Residue by residue: a helical minibinder on a DUF222 domain-containing protein

Let's begin with the surface. The target is a DUF222 domain-containing protein from an unclassified Curtobacterium, and the part of it that our binder covers is helical and has two characters. One stretch is rich in acidic side chains. The other is a run of small residues, mostly alanine and glycine, with a few leucines among them. The binder is a 77-residue helical minibinder, and its second helix spans both stretches.

The target sequence: MTDANDTRRPEQDAAKLGLVVVGEAAALQSGDEAAMDASEANIRETVDELVDVPLTDRQEEVMERLAQAGGTLTAGLSGALAARTGTSVDDVLEGAARSIVWQERLTEEREDAGPSDIGRQDDQDGQQPA
The starting binder: RRRRRRRRRRRRSRAERRRFREMRRALYKLLREALTSDAPNTEDFLYRIKEVARKYGDPDDGRLALAFVLVVMRLFV

Predicted complex (target, then binder):
Amino acid sequence: MTDANDTRRPEQDAAKLGLVVVGEAAALQSGDEAAMDASEANIRETVDELVDVPLTDRQEEVMERLAQAGGTLTAGLSGALAARTGTSVDDVLEGAARSIVWQERLTEEREDAGPSDIGRQDDQDGQQPA
Amino acid sequence: RRRRRRRRRRRRSRAERRRFREMRRALYKLLREALTSDAPNTEDFLYRIKEVARKYGDPDDGRLALAFVLVVMRLFV
Repeated sequence: MTDANDTRRPEQDAAKLGLVVVGEAAALQSGDEAAMDASEANIRETVDELVDVPLTDRQEEVMERLAQAGGTLTAGLSGALAARTGTSVDDVLEGAARSIVWQERLTEEREDAGPSDIGRQDDQDGQQPA
Repeated sequence: RRRRRRRRRRRRSRAERRRFREMRRALYKLLREALTSDAPNTEDFLYRIKEVARKYGDPDDGRLALAFVLVVMRLFV
């Protein structure tokens, strides 16, 4: 019973991590301790889902601290971007989340299309820049 | 049962978790201020980051935050 789902692609895992980090930044900026509790649980659940092998307690702590540090950085960056562009922090974070999902889809489409599509010749320089 | 050296990693007290969250709030606000300033001062920013890390007590947490901030500050230049 093998299937394509057993071979998760790194871009899908990166998207899940990115969304967790954006959620942590939103929770941090909210000042809501319940949102922070939920974000911490979500970090732990995401790490457990993405890593198939048992982690030591130290490795789990490192992963959680990294996600929290990323959320702190994202909170500061998104606040600065909102201030410089005259937009809300919520809009910035929502856009970041959408960009993460969109990048995952673009990467999947490129890998599915392969190096040559539709039988076009290599003379087309605008088709595959690589 | 006699050993809690297992690190208490999953057992941060409510007070410790609140303190860590307060530290992270102070850090992101300092970063936001630095990135929106028309006259950025990297040495003053680093000093203030170190003071936040000292106030909230865990040098490893402060070093991690400082490392992320230094990466962002290089983009700033």

In the starting model, binder helix 2 did most of the work. R17, R21, R24 and R25 paired with the target acids E24, E33, D37 and E40. Further along that helix, Y28, L31, R32, L35 and T36 lay over the small residues between target A75 and A80. Binder helix 4 added L64, F68 and V72 against target R65, A69 and L73, and binder R9 sat by target D57. Every structure and every effect I describe is computed: the outcomes come from an interface score given by a structure prediction model, and no experiment has confirmed them. Each round was judged against the incumbent, the best design so far.

1. Round 1 was R32Q/T36L, both on binder helix 2. With these mutations in place, the binder appeared, in the prediction, to outbind the incumbent, so both were kept. R32 had rested on target G79 and A80, and Q32 reached G76 as well. T36 had touched only A80, while L36 also met A83 and R84. Leucine's larger nonpolar side chain probably suited this alanine-lined patch, though the two mutations were not separated.

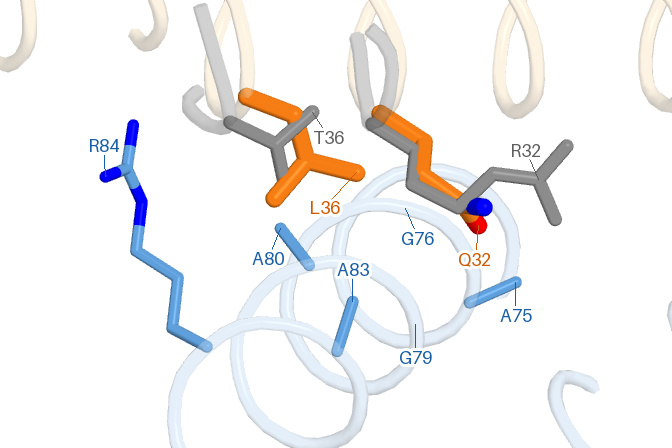
Close-up of R32Q/T36L, with the old side chains gray, the new ones orange and target residues, including G76, A80 and A83, blue. In every panel, a dashed line is a polar contact in that particular model; a bond that most other predictions lack is treated as absent in the text.

2. Round 2 was Q32H/L64E. For this variant, we'd expect binding to be far weaker than the incumbent's, and neither mutation was kept. Q32 had lain along target G76, G79 and A80, and L64, on helix 4, had only grazed R65 and A69. The model could not place the variant reliably, so there were no new contacts to read and no way to divide the blame between histidine and glutamate.

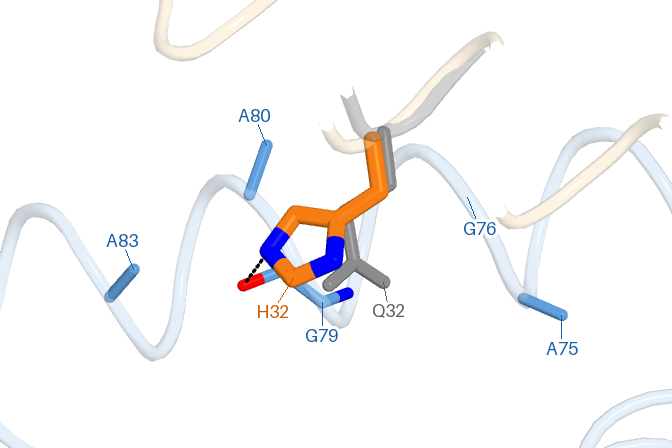
Close-up of Q32H near target G76, G79 and A80.

3. Round 3 was Q32R/L36T/K50I/V77G. Predicted affinity following these mutations turned out far lower, and the incumbent stood. The first two put back the starting residues at 32 and 36, giving up a neutral side chain and a nonpolar one beside target G76, A80 and A83. K50, on helix 3, and V77, at the tail, had no steady contact with the target to lose. The loss of nonpolar cover at 36 may have contributed, but again the pose was too uncertain to show it.

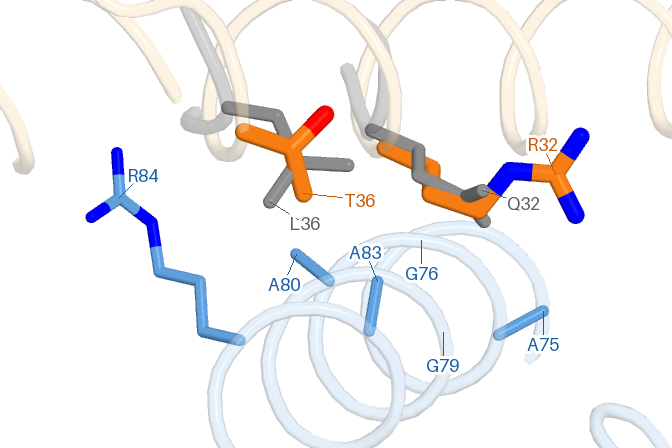
Close-up of Q32R and L36T near target G76, G79, A80 and A83.

4. Round 4 was R17H/Y28F/L64A. With these in place, the binder appeared, by prediction, to underperform the incumbent by a wide margin, and it was set aside. In the incumbent, R17 paired with target E40, Y28 lay across L28, Q29, T72, A75 and G76, and L64 made light contact with R65 and A69. Histidine is mostly uncharged at neutral pH, so a weaker pairing with E40 is one possible reason. The variant's pose was not dependable enough to test that idea.

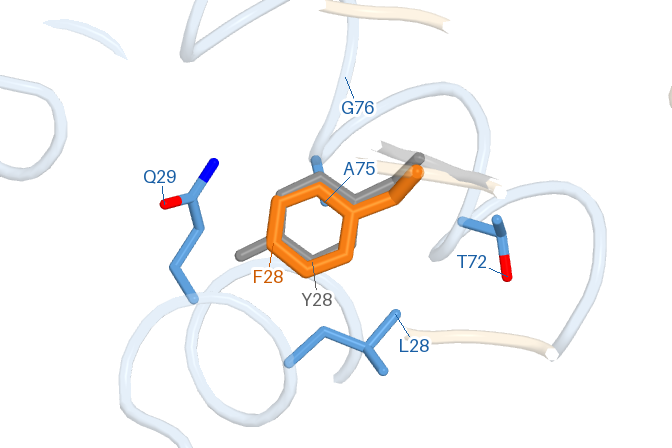
Close-up of Y28F near target L28, Q29, T72, A75 and G76.

5. Round 5 was D60E/L64F/V72A. For this variant, we'd expect binding to be stronger than the incumbent's, and all three mutations were carried forward. At 64, a light touch became firm contact between F64 and target Q68 and A69, and the broader aromatic side chain likely helped. The loop mutation looked less friendly, since E60 came near target E61, another acid. Position 72 had no steady contact before or after.

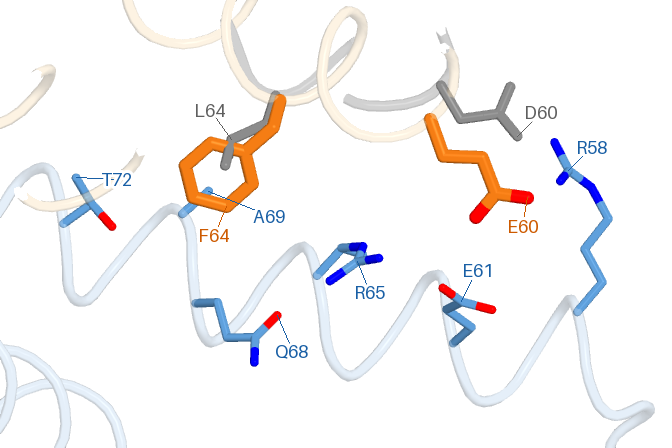
Close-up of L64F and D60E near target E61, R65, Q68 and A69.

6. Round 6 was R8Y/R21E. Predicted affinity following the pair turned out far lower, and the incumbent remained. R21, on helix 2, had formed salt bridges with target E33, D37 and E40 and rested against M36. E21 kept only M36. An acid facing three acids should be repelled, which is the likely reason, and the whole pose shifted. At 8, arginine and tyrosine alike made only slight contact with D57.

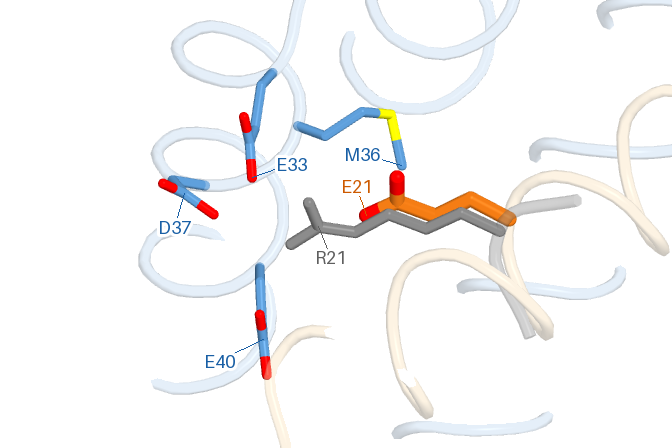
Close-up of R21E near target E33, M36, D37 and E40.

7. Round 7 was Y28A/R63P/R74E. With these in place, the binder appeared, in the prediction, to underperform the incumbent, so none was kept. Y28 had covered five target residues, L28, Q29, T72, A75 and G76, and A28 touched only A75. On helix 4, R63 had sat near target R58, a like charge, and P63 removed that clash without finding a contact of its own. Position 74 faced no target residue either way. The shrunken contact at 28 was the plainest change, but this round did not isolate it as the cause.

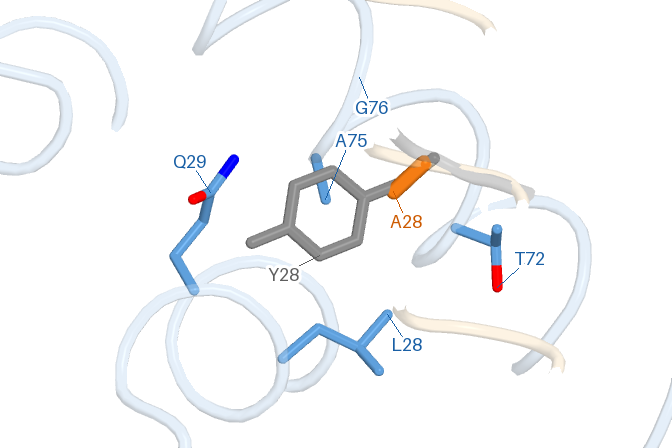
Close-up of Y28A near target L28, Q29, T72, A75 and G76.

8. Round 8 was Y28F/R63Y. For this variant, we'd expect binding to be weaker than the incumbent's, and it was dropped. Here the contacts don't account for the result. F28 touched the same five target residues as Y28, differing only by the missing hydroxyl. Y63 no longer crowded target R58, and binder R24 even picked up a salt bridge with target E40.

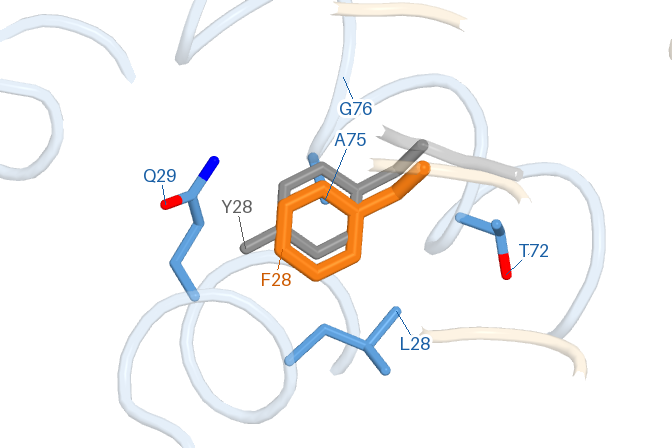
Close-up of Y28F near target L28, Q29, T72, A75 and G76.

9. Round 9 was R1N/R9Q/R24Y/S37V. Predicted affinity following these four turned out far lower, and the incumbent held its place. R24 had paired with target E24 and rested on Q68, while R9 had lain against D57. R1 made no steady contact, and S37 only brushed R84. Tyrosine carries no positive charge to offer E24, which may have mattered, but the model gave no trustworthy pose for the variant.

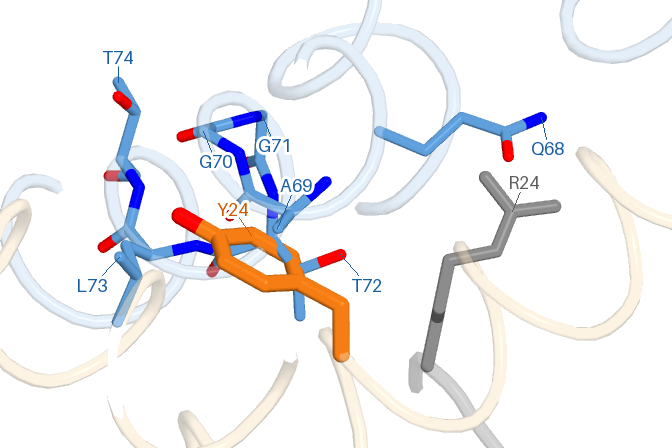
Close-up of R24Y, with the variant laid onto the earlier design's pose, near target Q68, T72 and L73.

10. Round 10 was A26E/S37E/R63P. With these in place, the binder appeared, by prediction, to outbind the incumbent, and all three went forward. R63 had again been close to target R58. P63 now rested on V62 and R65, so exchanging a repelled charge for nonpolar contact is a reasonable explanation. Binder L75 also gained contact with target L77. E26 and E37 met no target residue, so their share is unknown.

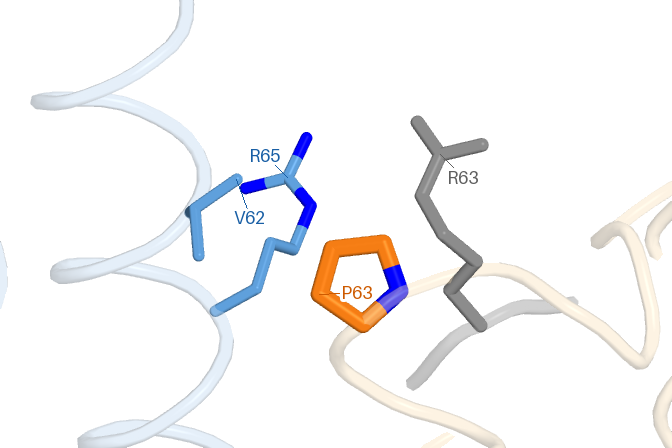
Close-up of R63P, with the old binder laid onto the new pose, near target V62 and R65.

11. Round 11 was Q32R/L36T/L70V. For this variant, we'd expect binding to be far weaker than the incumbent's, and it was not kept. This time the pose could be read. R32 held on to target G79 but lost G76 and A80, and T36 kept A80 but lost A83 and R84. The smaller, more polar threonine probably covered the patch less well. P63 also lost V62, while position 70 touched nothing on the target before or after.

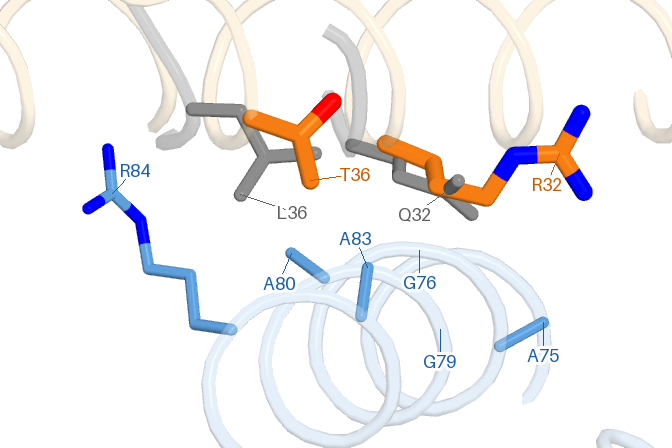
Close-up of Q32R and L36T near target G76, G79, A80 and A83.

12. Round 12 was Y28A/P63D. Predicted affinity following this pair turned out far lower, and the incumbent stayed. A28 again kept only target A75. D63 lost the contacts P63 had made with V62 and R65, and nearby F64 and L75 let go of T72 and L77. Losing nonpolar contact along helix 4 is a plausible reason, with the two mutations still entangled. Binder R25 did gain contact with target L28.

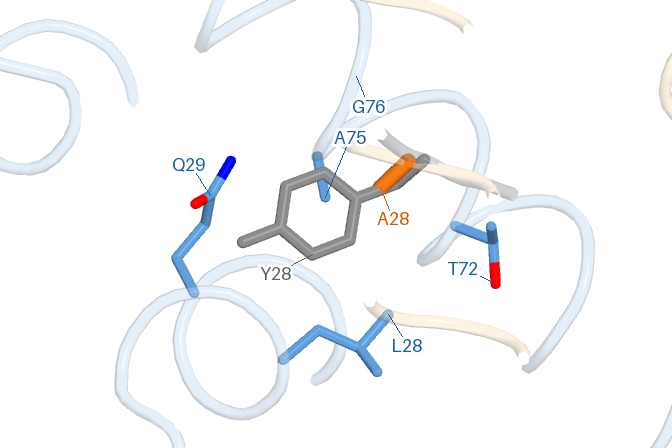
Close-up of Y28A near target L28, Q29, T72, A75 and G76.

13. Round 13 was L31I/F64K. With both in place, the binder appeared, in the prediction, to fall far short of the incumbent, and neither was kept. I31 still rested on target L73 and G76, as L31 had. F64 had touched R65, Q68, A69 and T72, and K64 reached none of them. A charged lysine is a poor substitute for an aromatic ring there, and that is the likelier source of the loss. Contacts from binder P63, F68 and V71 thinned as well.

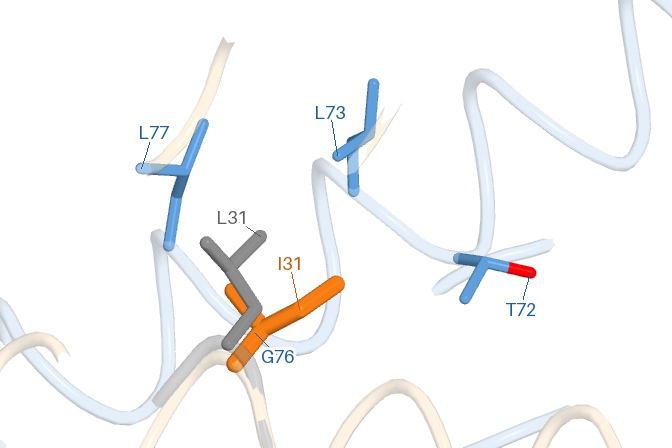
Close-up of L31I near target T72, L73, G76 and L77.

14. Round 14 was R8Y/R21Y/Y28Q/V71Y. For this variant, we'd expect binding to be weaker than the incumbent's, and it was left behind. Y21 found new neighbors in target L28 and G31 and hydrogen-bonded to the backbone there, but the salt bridges to E33, D37 and E40 were gone. That lost charge pairing may explain the drop. Q28 kept only L28 and A75, while Y71 gained A69 and G70, and Y8 did no more than R8.

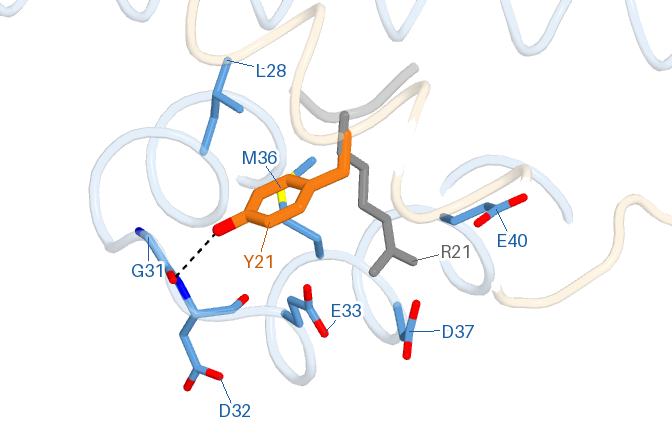
Close-up of R21Y near target L28, G31, E33, D37 and E40.

15. Round 15 was R12D/F20H/L75Q. Predicted affinity following these three turned out far lower, and the incumbent was unchanged. R12, in the loop before helix 2, had paired with target E61, and D12 made no steady contact. H20 stayed on target R65 and added a hydrogen bond, while Q75 nearly lost L77. Swapping a base for an acid near E61 is one likely cost, though no mutation was tested alone.

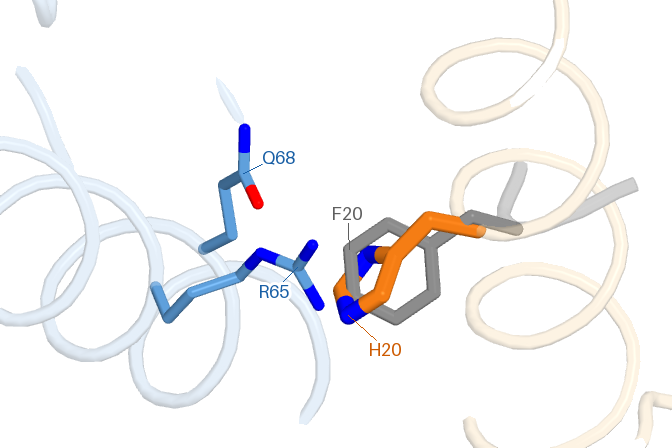
Close-up of F20H near target R65 and Q68.

16. Round 16 was R24K/Y28A/N41D/V71G. With these in place, the binder appeared, by prediction, to outbind the incumbent, and all four were adopted. K24 kept the positive charge and the salt bridge to target E24, moving its other contact from Q68 to L28. Yet A28 once more touched only A75, G71 nearly let go of L73, and D41 met nothing. On balance contact was lost, so the contacts do not explain the gain.

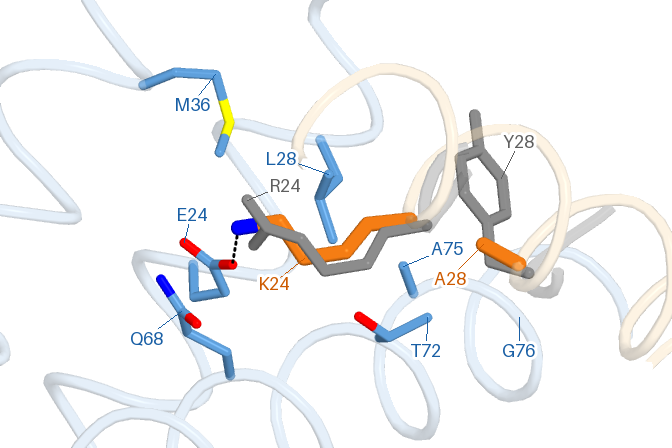
Close-up of R24K and Y28A near target E24, L28, Q68, T72 and A75.

17. Round 17 was D58Q/F76L. For this variant, we'd expect binding to be stronger than the incumbent's, and both mutations were kept. Little changed at the interface. D58, in the loop before helix 4, had no steady contact in the incumbent, and Q58 just brushed target R65. Position 76 faced no target residue before or after. The contacts leave this gain unexplained.

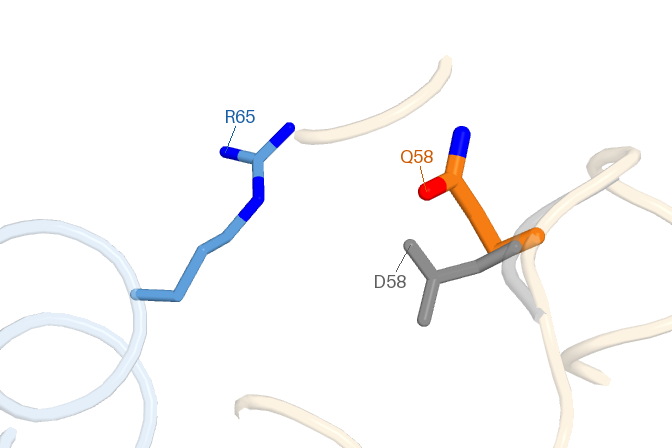
Close-up of D58Q near target R65.

18. Round 18 was R6A/R9A/R10A/D44E. Predicted affinity following these four turned out about the same, and the incumbent was retained. R9 had rested on target D57, and R10 had paired with E60 while sitting close to R44, a like charge. Both alanines gave up those contacts. For R10, attraction and repulsion may have largely cancelled. Positions 6 and 44 had no steady contact to lose.

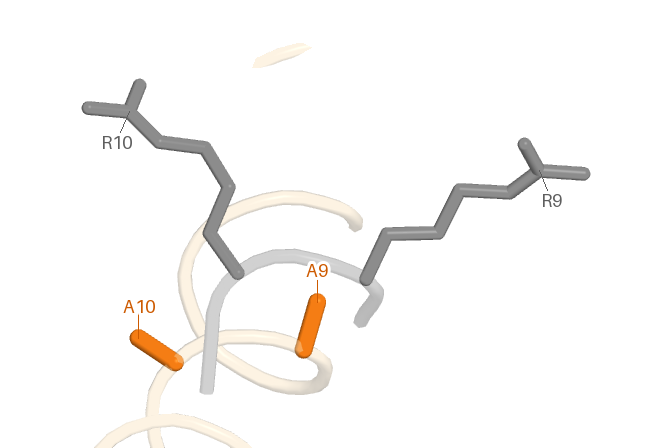
Close-up of R9A and R10A, with the old binder laid onto the new pose and no target residue close enough to be drawn.

That leaves the round 17 design as the best overall, predicted to bind far better than the starting one, with a confidently modeled interface.

The final binder: RRRRRRRRRRRRSRAERRRFREMKRELAKLLQEALLEDAPDTEDFLYRIKEVARKYGQPEDGPFALAFVLGAMRLLV

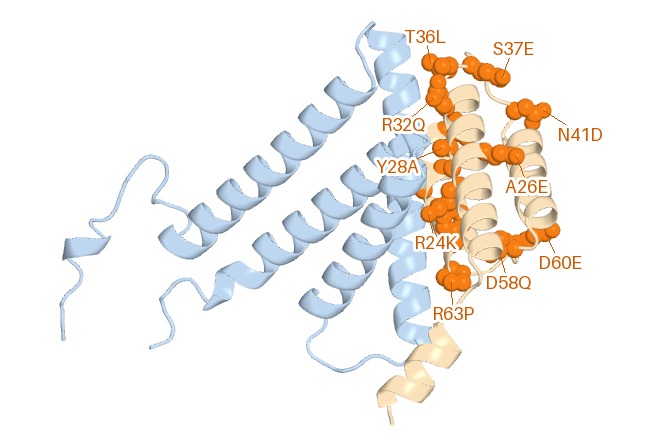
The whole final complex, with the target pale blue, the binder pale orange and the side chains that differ from the start shown as orange spheres.

So what does this target want from a binder? At its acidic stretch, the predictions favor positive charge. Binder R21 faces target E33, D37 and E40, and both glutamate and tyrosine there came in losing rounds. Position 24 answers target E24, and lysine served in a winning round where tyrosine had sat in a losing one. R17, opposite E40, is worth keeping too, though its one replacement was never tested alone.

Over the small residues from target G76 to A83, the predictions favor Q32 with L36. Going back to arginine and threonine came with a large predicted loss twice, always as a pair and in company. L31 and L35 complete that nonpolar strip. L35 was never changed, and isoleucine at 31 was tried only beside a damaging-looking neighbor.

On helix 4, position 64 wants a broad aromatic side chain against target Q68 and A69. Phenylalanine arrived in a winning round, while glutamate, alanine and lysine all appeared in heavily losing ones. Proline at 63 looks useful when it reaches V62 and R65, but it also featured in one losing round where it did not.

Some positions ask for caution. Alanine at 28 lost twice and won once, so its effect seems to depend on what surrounds it. The arginines at 9 and 10 look dispensable, since removing them with two other changes left the prediction about level. What to avoid is clearer: acids facing the target's acids, and charged side chains where helix 4 needs an aromatic one.